Scientist: What surface does this minibinder cover on YxiS, from Bacillales?

The target is: MSRKDIEEQIIRDYERDEHMMILVFAQWCVNHDLDPHEVYLRAYPQQAANPALQQAITLTVSKDESDEILDDTLLGVLSLFGNEELAFVVTEEMQNRKKN

The starting binder is: HESRREREARIRRDGKEMLRFFMDLIRELAEKDPEGNRELRKELLRLLFRFLKNLIEGDLEGMRRASDRFWRLVKDELPERREEYEELARRLFN

Predicted starting complex, target first:
Amino acid sequence: MSRKDIEEQIIRDYERDEHMMILVFAQWCVNHDLDPHEVYLRAYPQQAANPALQQAITLTVSKDESDEILDDTLLGVLSLFGNEELAFVVTEEMQNRKKN
Amino acid sequence: HESRREREARIRRDGKEMLRFFMDLIRELAEKDPEGNRELRKELLRLLFRFLKNLIEGDLEGMRRASDRFWRLVKDELPERREEYEELARRLFN
């Protein structure tokens, strides 16, 4: 496997991990009556048109058709995939929910 | 003989590979027949999240159960992916 092939594999793995993390995030938003676009934009103000987010939303199911996604499960996923920006924003949402 | 740390690292690495594989299968079904396998994709998505929760918690048996059920549901729709599944499952669960 050439250096170029290794680099292409790393990029594909990163993209697939991003899609997985964003899917979990999007379904968590749906389950809590949050707009995934709005929450995502707070973490990444320059990425309102992220194709991975758009794809993830088409794969989500309604709150009633989903198993619960615990807050700790989402945070664990974001940590597993190293997404500190989303982790910060979802923590704010989790804290706001507890206040209400 | 693996150390505890090496085993935990292997499970996380191979668990992530299984997650990538499962996500690929759901996407493949959505492209193949978006209306005809919609209910199947909903159940597969539930199993994907269950597998993921168990991975985060380090519950290998819970991962195995979700994985086995996931494959059982998809095997007739994507039989050409059987060898790939069996290799991933062998590495992760053996």

Colleague: A mostly helical one, with a hydrophobic patch that includes M20, L23, V24, V77, L80 and F81. The binder lays two helices across it. Helix 1 also meets the target's charged D13, R16 and D17, while helix 2 reaches its E65 and D67. All structures and binding changes here are computed, with no measurement to confirm them.

Scientist: Each trial builds on the best design so far. Does L52A improve the fit with the target?

Colleague: Yes, predicted binding improves, and the mutation is kept. On helix 2, leucine rests against target V24 and V77, whereas alanine only grazes T73 and V77. Binder E17 gains a salt bridge to target R16, while binder R20 leaves target D13. Perhaps the smaller residue lets the binder settle differently.

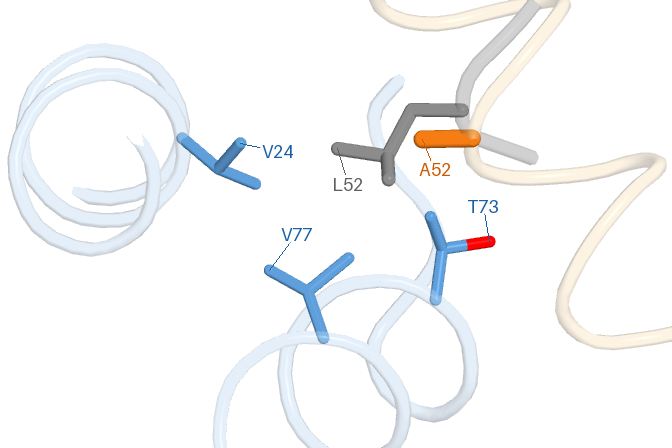
L52A beside target V24, T73 and V77, with the old side chain gray, the new one orange and target residues blue. Each close-up shows one of several predicted models, with close polar atoms joined by dashes; the discussion ignores those that don't recur across predictions.

Scientist: Does K16L leave binding intact?

Colleague: No, it badly impairs predicted binding. This helix 1 lysine lies against target L80 and F81 and hydrogen-bonds to the L80 backbone. Leucine cannot make that bond and retains only F81. Binder E17 also loses its salt bridge.

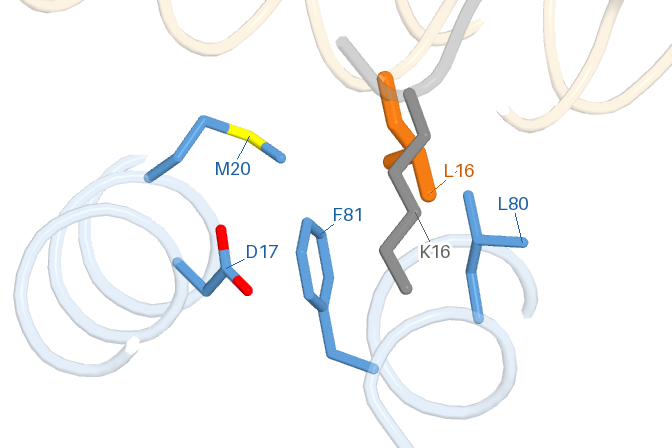
K16L with target D17, M20, L80 and F81.

Scientist: In your opinion, does I26V+L45R bind more poorly than the best design so far?

Colleague: Yes, it is predicted to. On helix 1, valine loses isoleucine's contact with target L59. On helix 2, arginine gives up leucine's packing against target L23 and V61, instead touching L59 and hydrogen-bonding to its backbone. Lost hydrophobic packing may be the cost, but neither mutation is isolated.

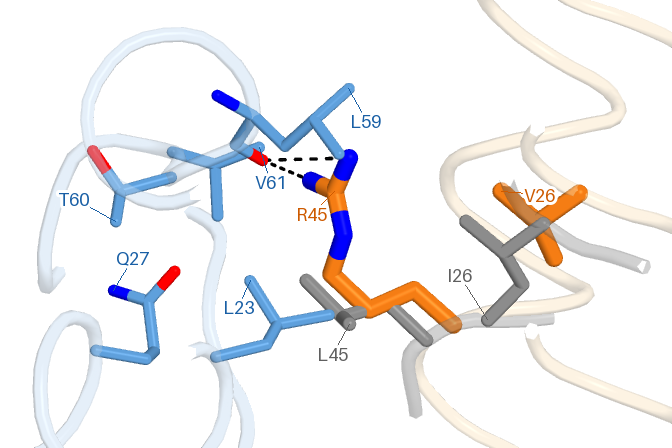
I26V+L45R with target L23, Q27, L59 and V61.

Scientist: True or false: L19R would favor binding.

Colleague: False; it is predicted to disfavor binding strongly. Leucine on helix 1 sits against target M20 and F81, and with arginine the binder cannot be placed reliably. A charge is probably poorly tolerated among those nonpolar side chains.

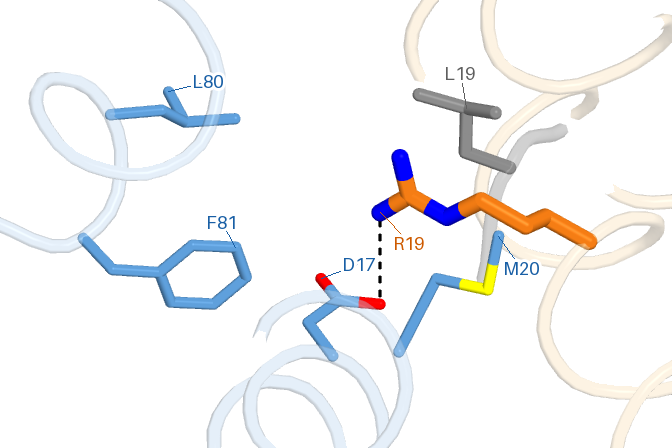
L19R with target D17, M20, L80 and F81.

Scientist: Is binding better after E17A, or not?

Colleague: Not better; it is modelled as worse. The helix 1 glutamate pairs with target R16, while alanine makes no lasting contact. With no other contacts changing, that salt bridge appears useful.

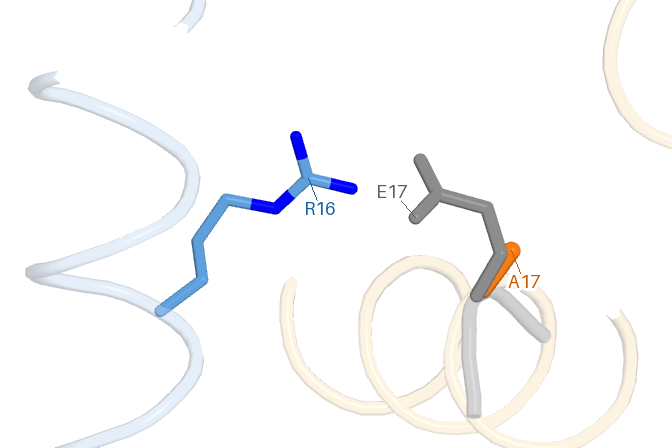
E17A with target R16.

Scientist: Would one anticipate R20Y binding less well than the best design so far?

Colleague: No, comparable binding is predicted. Arginine on helix 1 touches target R16 and forms a salt bridge with D17. Tyrosine keeps R16, hydrogen-bonds to D17 and reaches target M20 and F81, but binder D24 loses its salt bridge to R16. The gains and losses may cancel. Only L52A carries forward.

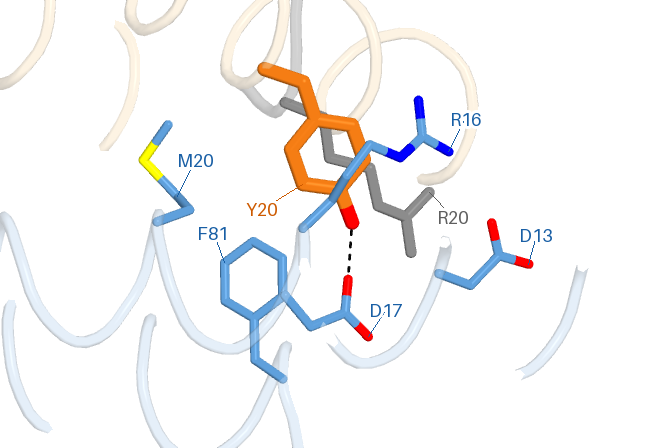
R20Y with target R16, D17, M20 and F81.

Scientist: Does K16I+R46Y improve complementarity at the interface?

Colleague: No, predicted binding worsens. Isoleucine on helix 1 still touches target L80 and F81, and tyrosine on helix 2 still touches target D67. However, their predecessors' hydrogen bonds to the target backbone, at L80 and E65 respectively, are gone. Either mutation could be responsible.

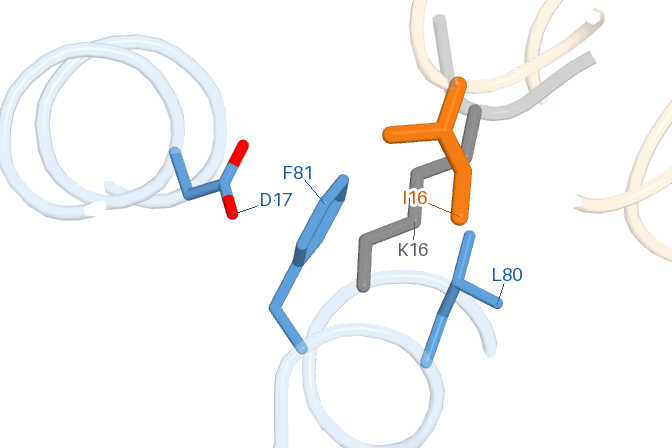
K16I with target D17, L80 and F81.

Scientist: Does binding stay intact with K16W+K42H?

Colleague: No, computed binding is far worse, with no dependable arrangement of the complex. Tryptophan may be too bulky beside target L80 and F81. On helix 2, lysine lies along target V61 and pairs with E65, which the shorter, mostly neutral histidine would struggle to match. Their effects cannot be separated.

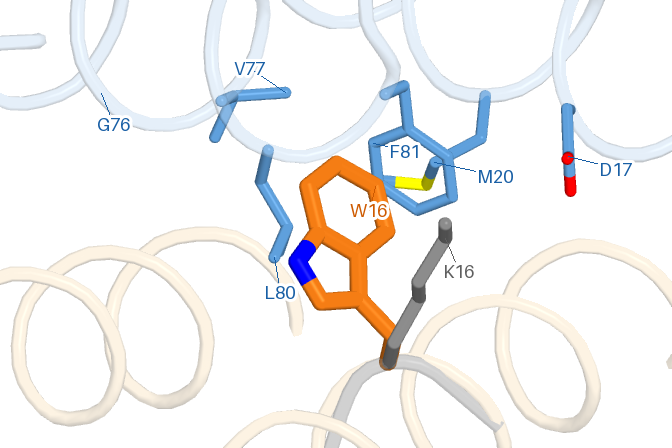
K16W, laid onto the earlier design's pose, with target M20, V77, L80 and F81.

Scientist: Is it true that L19Y binds more poorly than the best design so far, or not?

Colleague: It is, according to the prediction. Leucine's helix 1 contacts with target M20 and F81 give way to tyrosine's with M20 and V24, including a hydrogen bond to the M20 backbone. Meanwhile binder E17 and D24 lose their salt bridges to target R16. Accommodating the ring seems to disturb the neighbouring charge pairs.

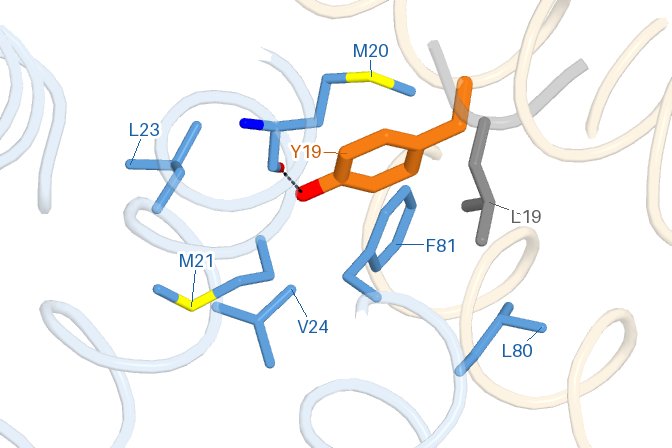
L19Y with target M20, V24 and F81.

Scientist: True or false: I56S would favor binding.

Colleague: False; it is predicted to disfavor binding. Isoleucine on helix 2 covers target G76 and V77, while serine reaches only G76. Glycine leaves room on a helix surface, which a larger nonpolar side chain probably fills better. Binder E17 also ends up near the similarly charged target D13.

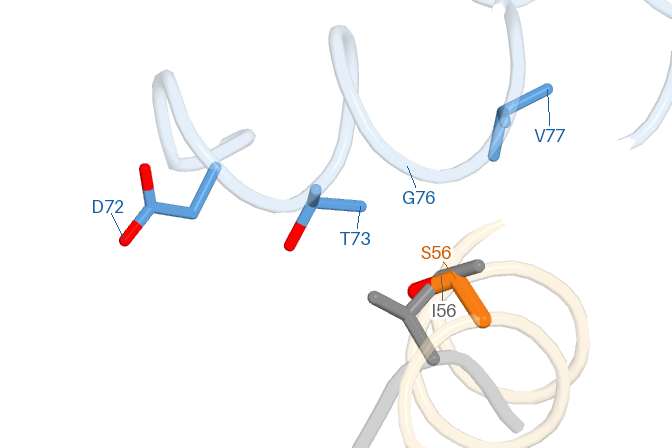
I56S with target T73, G76 and V77.

Scientist: Is binding better after L48V, or not?

Colleague: No, it is computed to be worse. Both side chains touch target M20 from helix 2, so the local contacts don't explain it. The effect may be indirect, since binder E17, M23 and R27 lose interactions with target R16, H19 and Q55, respectively.

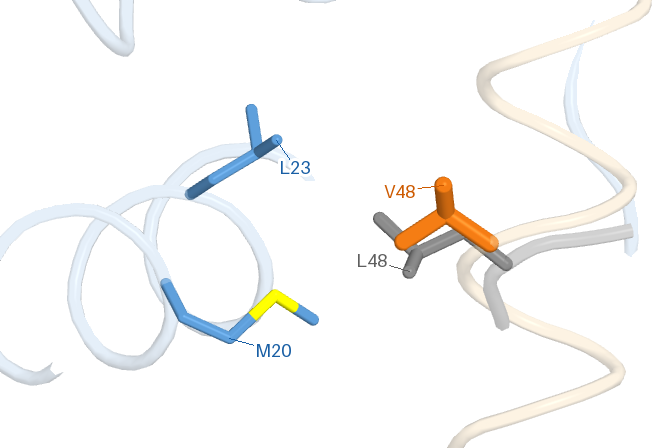
L48V with target M20 and L23.

Scientist: Would you expect L19V+E31R to bind less well than the best design so far?

Colleague: Yes, it is expected to bind much less well, and the binder's placement becomes uncertain. Both sites are on helix 1, where leucine meets target M20 and F81 and glutamate only brushes target Q55. Shortening the leucine is a plausible cause, but this trial cannot separate it from the charge reversal.

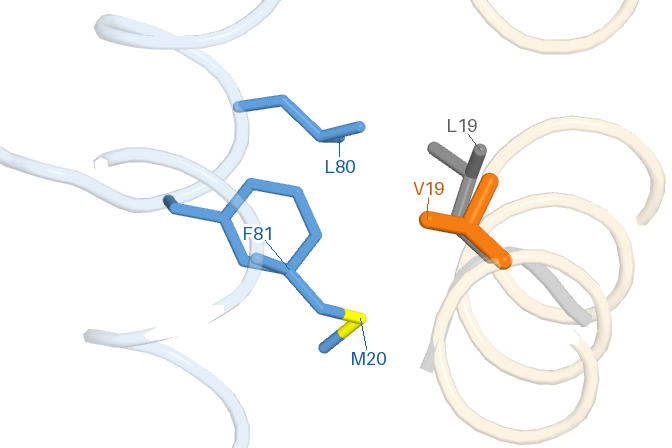
L19V with target M20, L80 and F81.

Scientist: Does E17Y+L45Y make the interface more complementary?

Colleague: No, predicted binding worsens greatly, leaving no trustworthy model of the new contacts. On helix 1, tyrosine lacks the charge that pairs with target R16. On helix 2, a ring may crowd the leucine's site against target L23 and V61. Either or both could matter.

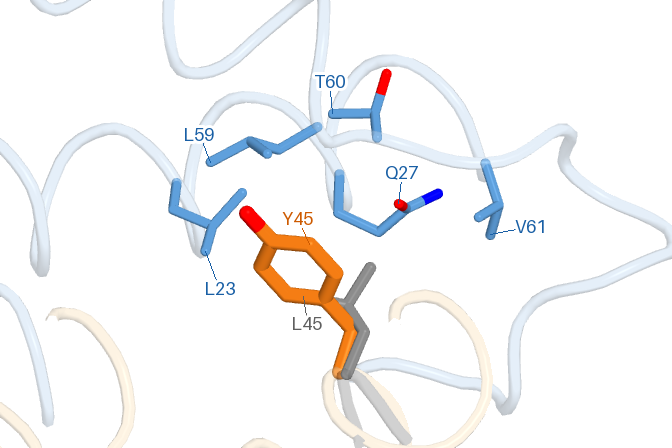
L45Y, laid onto the earlier design's pose, with target L23, Q27, L59 and V61.

Scientist: Does R46K leave binding intact?

Colleague: Yes, and predicted binding improves greatly, so it joins L52A in the best design so far. Lysine on helix 2 keeps arginine's positive charge and contact with target D67, but loses the hydrogen bond to the target's E65 backbone. Binder R20 also comes close to the like-charged target R16. These contacts don't account for the gain.

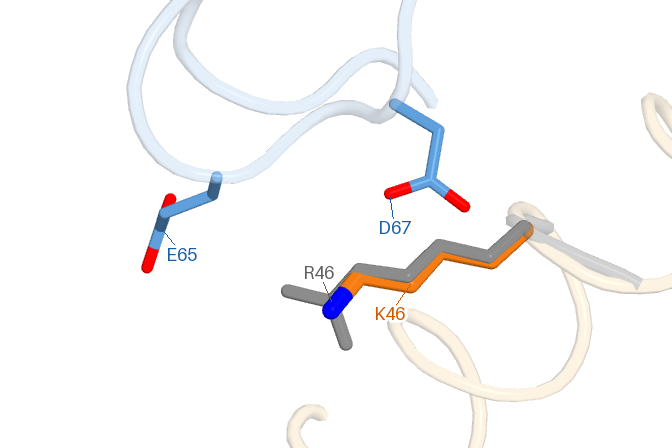
R46K with target E65 and D67.

Scientist: What is your view: does R12Y+L55F bind more poorly than that design?

Colleague: No, it is predicted to bind more strongly, and both mutations are kept. On helix 1, tyrosine rests against target L80, as arginine does. On helix 2, phenylalanine packs against that same residue, which leucine hardly reaches. The rings may cover this hydrophobic side chain better, though neither can be credited alone. Binder L48 loses its contact with target M20.

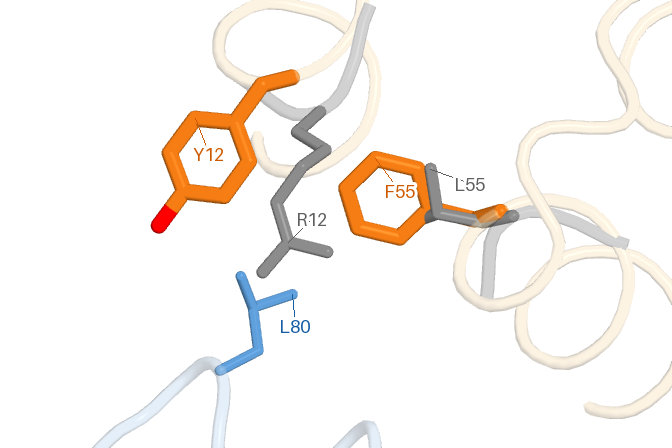
R12Y+L55F with target L80.

Scientist: True or false: L19V alone would favor binding.

Colleague: False; it is predicted to disfavor binding sharply. Valine still touches target M20 from helix 1, but binder R27 and K53 lose their packing against target H19 and L70, respectively. Valine is shorter, branches near the backbone and suits helices less well, so hydrophobicity alone seems insufficient here.

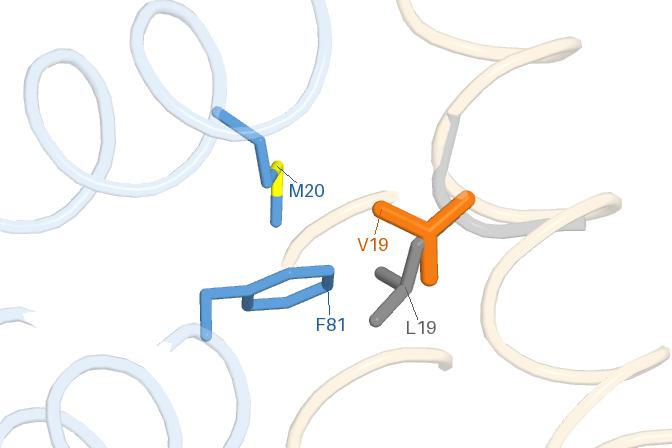
L19V with target M20 and F81.

Scientist: Is binding better after L45F, or not?

Colleague: It is far worse in the prediction, and no reliable complex emerges. Leucine on helix 2 nestles against target L23. Phenylalanine is also nonpolar, which suggests that size or shape is the difficulty.

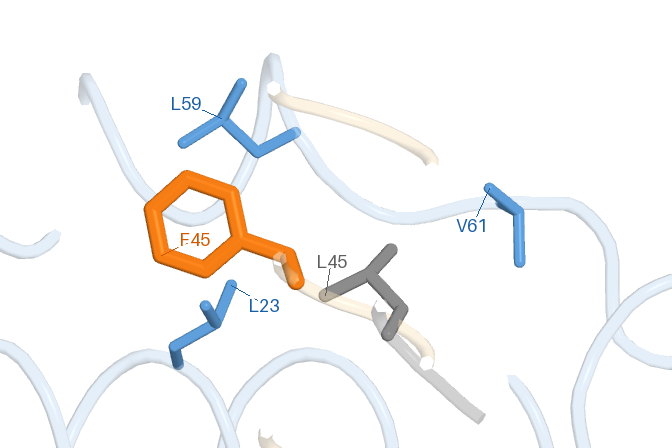
L45F with target L23, L59 and V61.

Scientist: Would D24Q+R27S be expected to bind less well than the best design so far?

Colleague: Yes, it is predicted to bind far less well. On helix 1, neutral glutamine loses aspartate's salt bridge to target R16. Arginine lies against target H19 and hydrogen-bonds to Q55, whereas serine only skims Q55 and L59. Binder R20 also loses a salt bridge to target D13. This polar network probably matters, though each mutation's share is unknown.

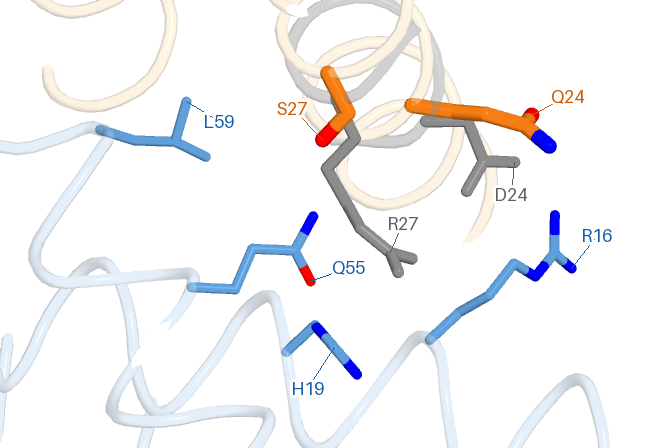
D24Q+R27S with target R16, H19, Q55 and L59.

Scientist: Which design comes out best overall?

Colleague: The one carrying R12Y+R46K+L52A+L55F, predicted to bind far better than the start, with a confidently modelled interface.

Its sequence is: HESRREREARIYRDGKEMLRFFMDLIRELAEKDPEGNRELRKELLKLLFRFAKNFIEGDLEGMRRASDRFWRLVKDELPERREEYEELARRLFN

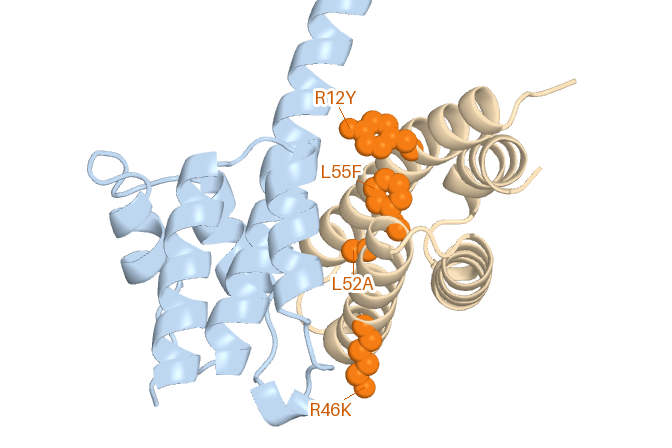
The whole final complex, with the target pale blue, the binder pale orange and the side chains changed by R12Y+R46K+L52A+L55F as orange spheres.

Scientist: What does this target want from a binder?

Colleague: The predictions favor a closely fitted hydrophobic centre, with binder L19 against target M20, binder L45 against target L23, and binder I56 over target G76 and V77. They prefer leucine to valine at binder position 48, alanine to leucine at 52, and the aromatic pair Y12 and F55 around target L80. Binder M23 and F49 also pack into this centre, though no trial varies them.

Around it, they favor matched polar side chains: binder K16 by target L80 and F81, binder E17 and D24 paired with target R16, and binder R27 at target H19 and Q55. Binder K42, K46 and R50 face the target's acidic E65 and D67. Support for binder D24, R27 and K42 comes only from paired mutations, R50 is untested, and position 20 accepts arginine or tyrosine.

The predictions argue against arginine, tyrosine or valine at binder position 19, an aromatic ring at 45, a hydrophobic replacement at 16, a small polar residue at 56, and removing the acids that face target R16.